Student: What stands out at this site on the type II toxin-antitoxin system RelE/ParE family toxin from the Erythrobacter/Porphyrobacter group?

Tutor: A tryptophan, set among leucines on a helical surface edged with charges. Every structure and outcome here is computed rather than measured, however plausible it looks.

Student: The target sequence is MTAATRYSQAARGDLLDIWLHIAADDVTAADNQLGRLEAAVTRLRDFPDIGHHREDAGRSLRVLLQDSFLIIYRHEPDAGVVTIERIVHGSRNLTAIFDA

The starting design, an 85-residue minibinder, is MTKEELLESLLKAVEIVEKYYKEGKIDDPEAYDRVKLIVDMFKERVEELLSEEVSEENRKVLYDIADRLAKINEKSEKKRKEALQ

Binder I38 rests on that tryptophan, target W19, while binder V61 has no steady contact. Does I38L+V61I gain or lose affinity?

Tutor: It loses a great deal of predicted affinity, and no reliable pose emerges. Both replacements are conservative, and the contacts do not explain the loss.

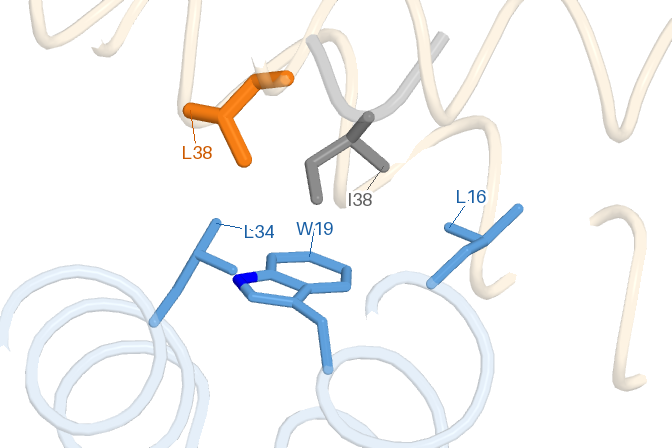
I38L beside target L16, W19 and L34, with the old side chain gray, the new one orange and target residues blue. In every panel, a dashed line is a polar contact in that particular model; the text counts only contacts that most of the models share.

Student: Binder I16 touches target W19, A23 and A24, L37 grazes the target, and M41 covers target R12, L15 and L16. How does binding shift with I16A+L37F+M41L?

Tutor: Downward, in the prediction. L41 keeps those partners and F37 reaches target L15 and L34, but A16 leaves target W19, perhaps too short to cover the ring.

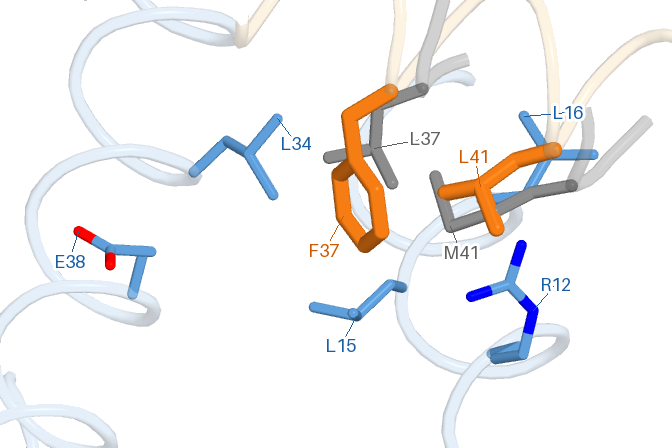
M41L and L37F with target R12, L15, L16, L34 and E38.

Student: Binder A13 touches target L20, while Y20 lies on target W19 and V27 and hydrogen-bonds to D31. After A13G+Y20K+M41L, does the binder attach better?

Tutor: Yes, it is predicted to, and this variant becomes the current lead. Binder K20 forms a salt bridge with target D31, L41 keeps methionine's contacts, and F42 adds target W19 and L20. Charge pairing and room freed by glycine may both help, but no replacement is isolated.

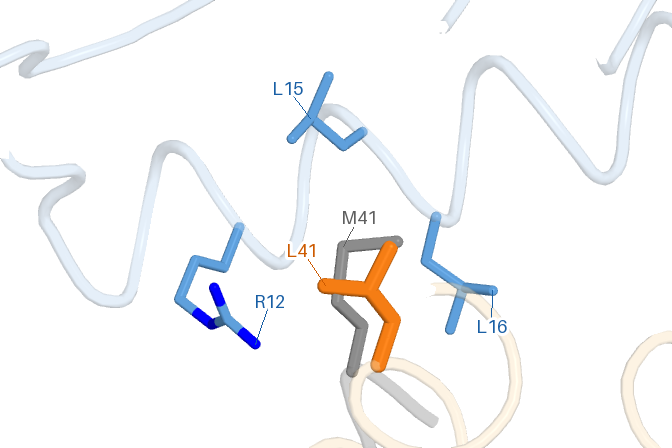
M41L with target R12, L15 and L16.

Student: In the current lead, I38 touches target W19, D40 grazes target R12, and E44 salt-bridges that arginine. Does I38N+D40K+E44Y gain or lose affinity?

Tutor: Predicted affinity drops sharply. Binder N38 still meets the tryptophan, K40 has no steady partner, and Y44 touches the arginine without a salt bridge. Removing two acids near a positive charge is probably costly.

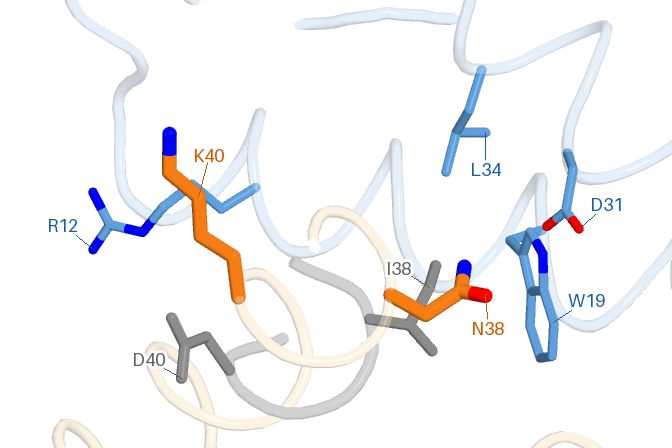
I38N and D40K with target R12, W19, D31 and L34.

Student: Binder R34 lies against target D31, and F42 against target L16, W19 and L20. How does R34W+F42K shift binding?

Tutor: Far downward in the model, with no dependable pose. Lysine would bring charge into a hydrophobic patch, a plausible cause.

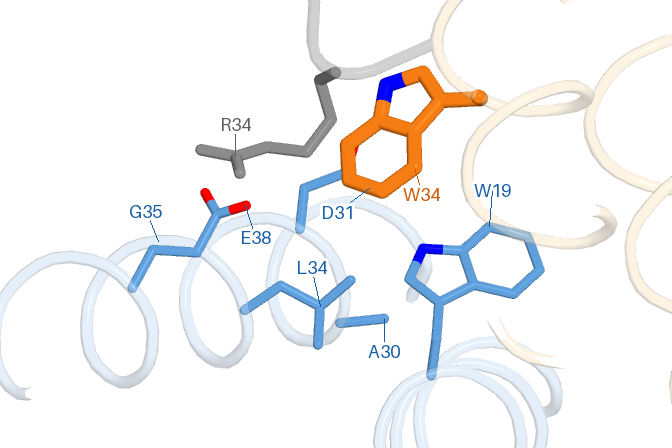
R34W, laid onto the earlier design's pose, near target W19, D31, L34 and E38.

Student: Binder S9 brushes target L20, K20 pairs with target D31, and L41 covers target R12, L15 and L16. Does S9L+K20M+L41I attach better?

Tutor: No, less well by prediction. Binder L9 gains target L20, M20 meets target W19 and V27, and I41 keeps leucine's partners. The added packing apparently cannot offset losing lysine's salt bridge and binder R45's hydrogen bond to the target G13 backbone.

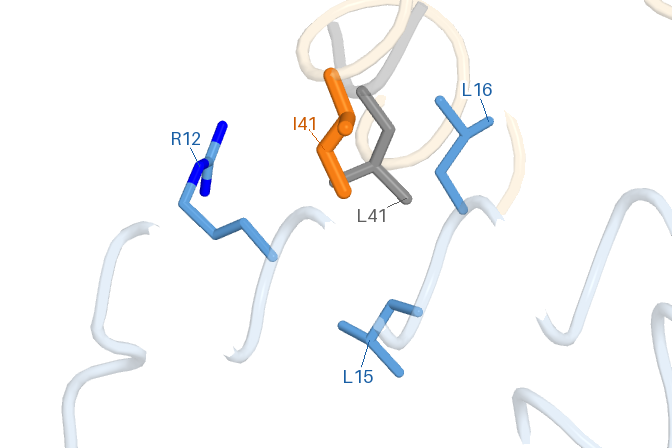
L41I with target R12, L15 and L16.

Student: Does R34E+L37F+F42Q gain or lose affinity? Binder R34 touches target D31, L37 makes only glancing contacts, and F42 covers the hydrophobic patch.

Tutor: It loses heavily in the prediction, and the pose moves. F37 reaches target L15 and L34, but E34 puts an acid beside target D31, and Q42 retains only target L16. Repulsion and lost packing probably combine.

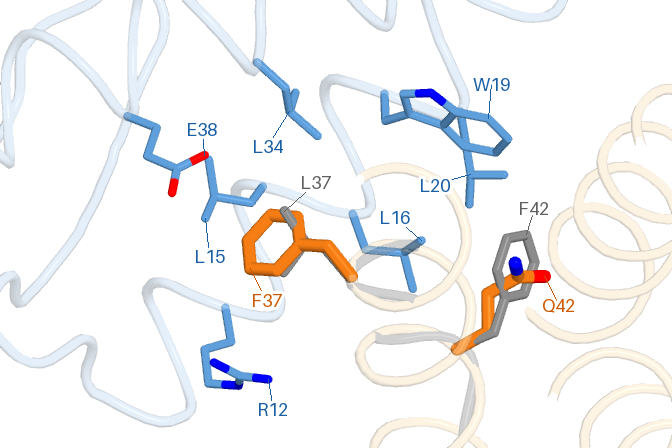
F42Q and L37F with target L15, L16, W19, L20 and L34.

Student: Binder R45 bonds to the target G13 backbone, touches L16 and salt-bridges D17, while R34 and E44 meet target D31 and R12. How does R34L+E44R+R45M shift binding?

Tutor: Computed binding falls steeply, without a trustworthy pose. Three complementary charges are removed or reversed, which likely explains it.

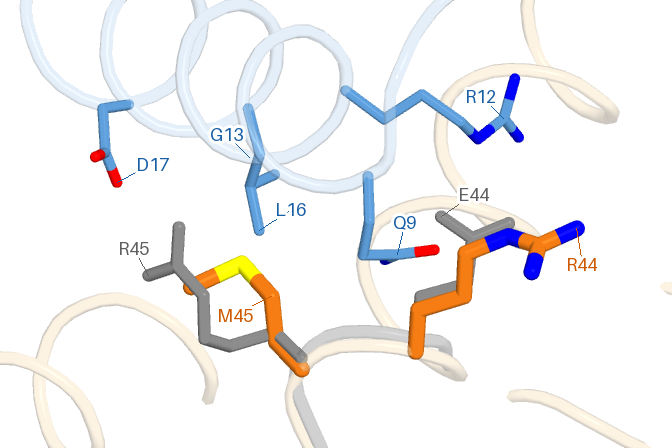
R45M and E44R, laid onto the earlier design's pose, with target R12, G13, L16 and D17.

Student: Does F42Q+E44R attach better, replacing the binder's ring on the hydrophobic patch and its acid at target R12?

Tutor: No, it is expected to attach far less well. Q42 loses target W19 and L20, and R44 brings positive charge close to target R12. Either could hurt.

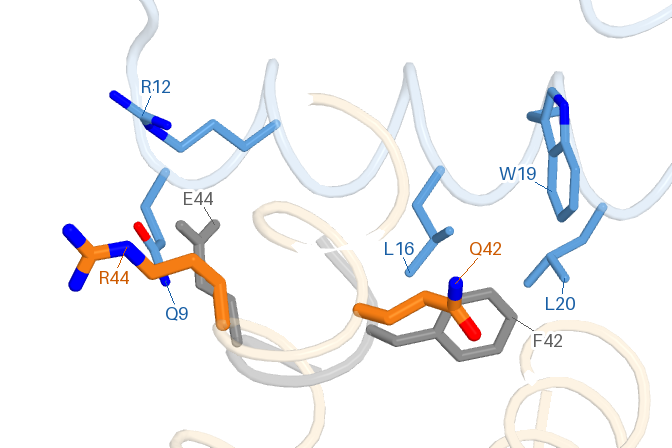
F42Q and E44R with target R12, L16, W19 and L20.

Student: Binder S9 skims target L20, R34 touches target D31, and I38 sits on target W19. Does S9D+R34K+I38Y gain or lose affinity?

Tutor: It loses much of its modelled affinity. D9 still skims the leucine, and K34 scarcely reaches the aspartate. Y38 hydrogen-bonds to both target W19 and D31, so new bonds alone guarantee nothing, and the cause is unclear.

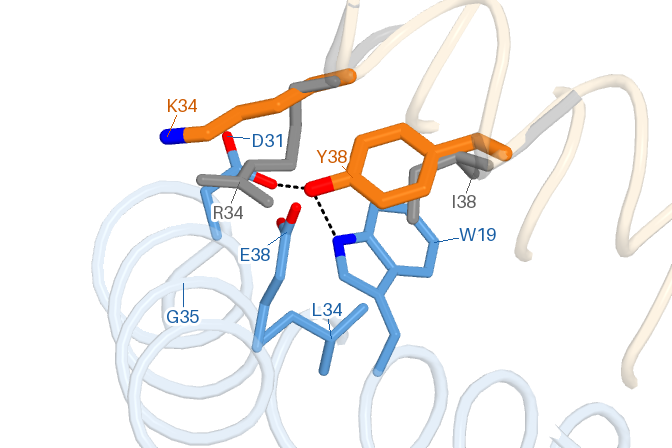
I38Y and R34K with target W19, D31, L34 and E38.

Student: Binder L10 lightly touches target L16 and L20, and I38 meets target W19. How does L10W+I38W shift binding?

Tutor: Far downward, as predicted, and the pose is uncertain. Two large rings may overcrowd the interface.

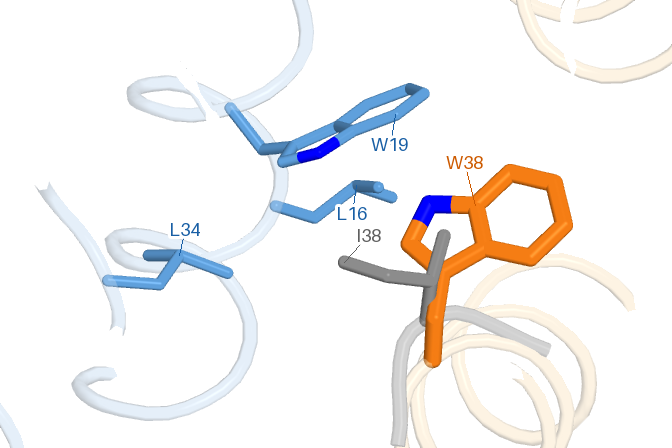
I38W, laid onto the earlier design's pose, with target L16, W19 and L34.

Student: Does I38Y+D40L+E44Y attach better? It replaces the isoleucine on target W19 and both binder acids near target R12.

Tutor: No, predicted attachment is much poorer, with no convincing pose. Bulk at binder position 38 and lost negative charge are both suspects.

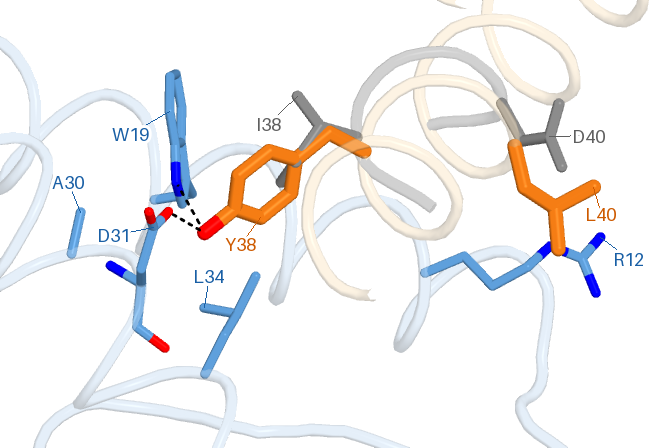
I38Y and D40L with target R12, W19, D31 and L34.

Student: Binder K20 and E44 salt-bridge target D31 and R12, respectively. Does K20N+E44Y gain or lose affinity?

Tutor: It loses predicted affinity. N20 touches target V27 and Y44 lies along target R12, but neutral contacts seem poor substitutes for the two charge pairs.

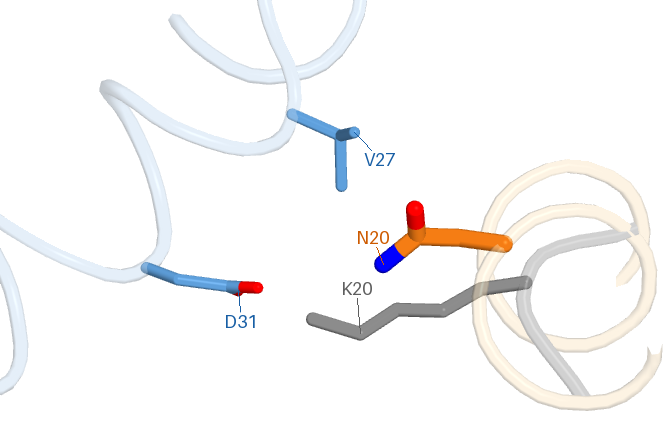
K20N with target V27 and D31.

Student: Binder L41 covers target R12, L15 and L16, and F42 covers target L16, W19 and L20. How does L41F+F42L shift binding?

Tutor: Downward in the model. F41 keeps its partners, but L42 retains only target L16, and binder V17 leaves target W19. The ring seems more useful at position 42.

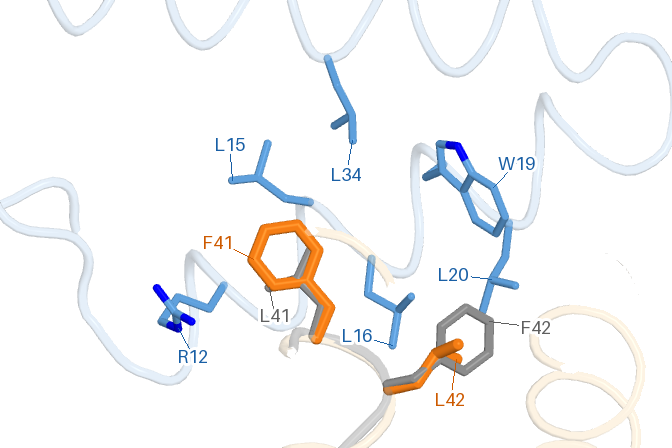
L41F and F42L with target R12, L15, L16, W19 and L20.

Student: Binder I16 touches target W19, A23 and V27, and K20 pairs with target D31. Does I16M+K20E attach better?

Tutor: No, far less well by prediction. M16 loses the tryptophan, and E20 probably repels the aspartate that lysine attracts.

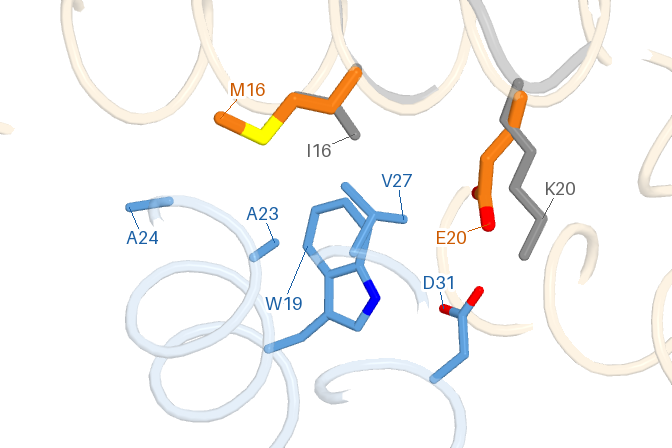
I16M and K20E with target W19, A23, V27 and D31.

Student: Binder S9 and G13 both graze target L20, and the glycine also skims target W19. Does S9D+G13D gain or lose affinity?

Tutor: The predicted loss is large, and no credible pose appears. Acids facing these hydrophobic residues would likely shed water without finding a compensating charge.

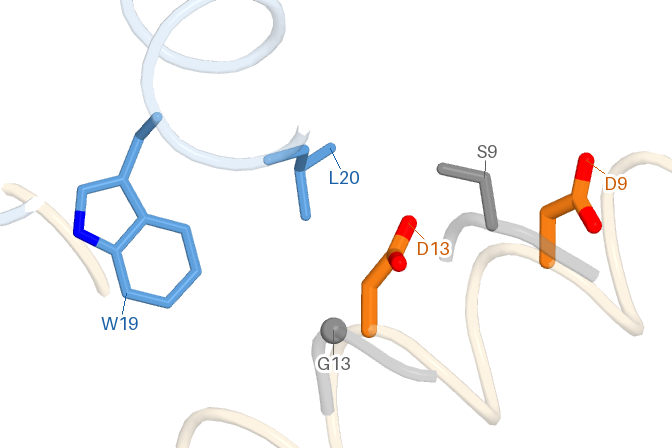
G13D and S9D with target W19 and L20.

Student: Binder L41, F42 and R45 all touch target L16, and the arginine also holds target G13 and D17. How does L41A+F42Q+R45H shift binding?

Tutor: Steeply downward in the computation, leaving the pose unresolved. Stripping hydrophobic cover while shortening the arginine probably removes too much.

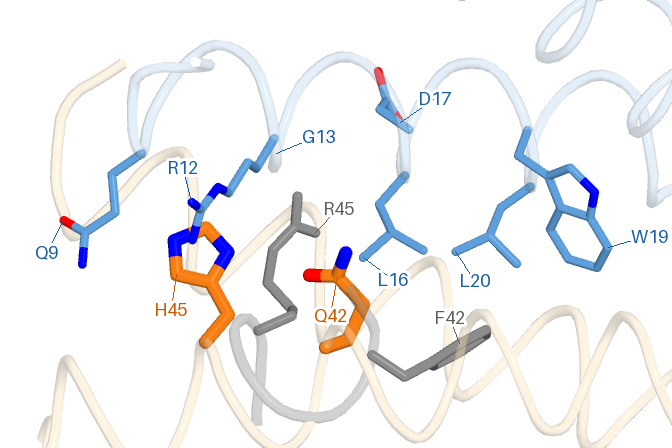
F42Q and R45H with target G13, L16, D17, W19 and L20.

Student: Binder R34 meets target D31, L37 skims target R12, L34 and E38, and I38 rests on target W19. Does R34L+L37F+I38L attach better?

Tutor: No, modelled attachment is far weaker, with no reliable pose. Losing the arginine beside the target's acids may matter, though it is not isolated.

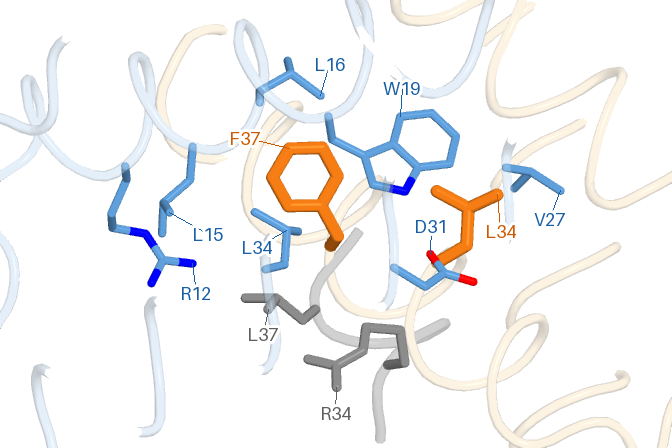
R34L and L37F, laid onto the earlier design's pose, with target L15, W19, D31 and L34.

Student: Binder G24, in a loop, has no steady target contact, and I38 touches target W19. Does G24Y+I38L gain or lose affinity?

Tutor: It gains predicted affinity and becomes the current lead. L38 still rests on the tryptophan and Y24 finds no steady partner, so these contacts do not explain the gain. I38L also appears in two losing variants, so its value seems to depend on its company.

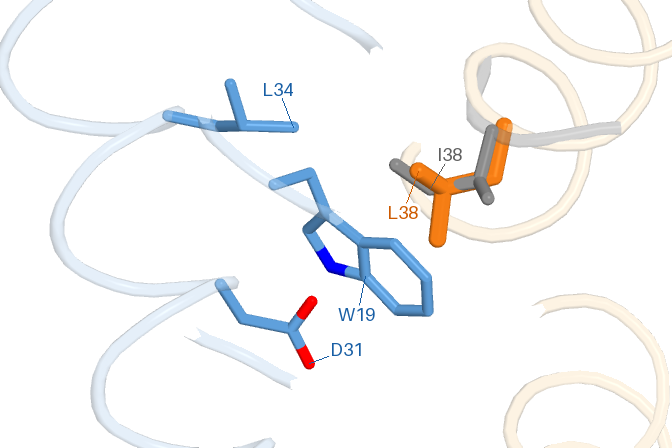
I38L with target W19, D31 and L34.

Student: Which design is best overall?

Tutor: That one, carrying A13G+Y20K+M41L+G24Y+I38L. It is predicted to bind far better than the start, with a confidently modelled interface.

Its sequence is MTKEELLESLLKGVEIVEKKYKEYKIDDPEAYDRVKLLVDLFKERVEELLSEEVSEENRKVLYDIADRLAKINEKSEKKRKEALQ

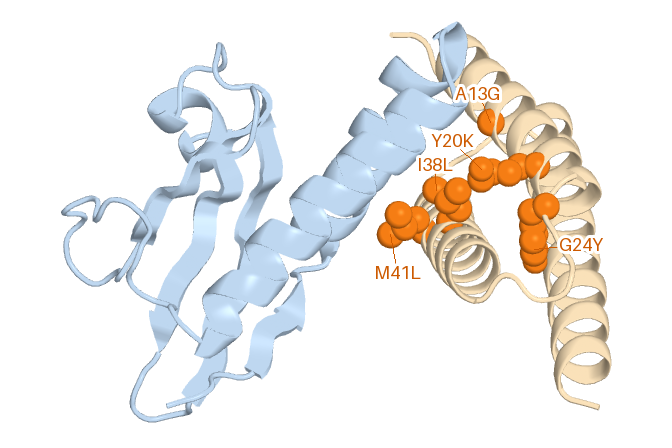
The final complex, with the target pale blue, the binder pale orange and side chains that differ from the start as orange spheres.

Student: What does this target want from a binder?

Tutor: The predictions favor a hydrophobic center. Binder I16, V17 and L38 surround target W19, L41 covers target L15 and L16, and F42 spans target L16, W19 and L20. Around it they favor complementary charges: binder K20 at target D31, R34 by target D31 and E38, E44 at target R12, and R45 at target D17 and the G13 backbone.

Because replacements always come in groups, each preference is an inference. The predictions disfavor like charges near target R12 or D31, acids facing target L20, large rings or asparagine at binder position 38, and giving up the phenylalanine at binder position 42.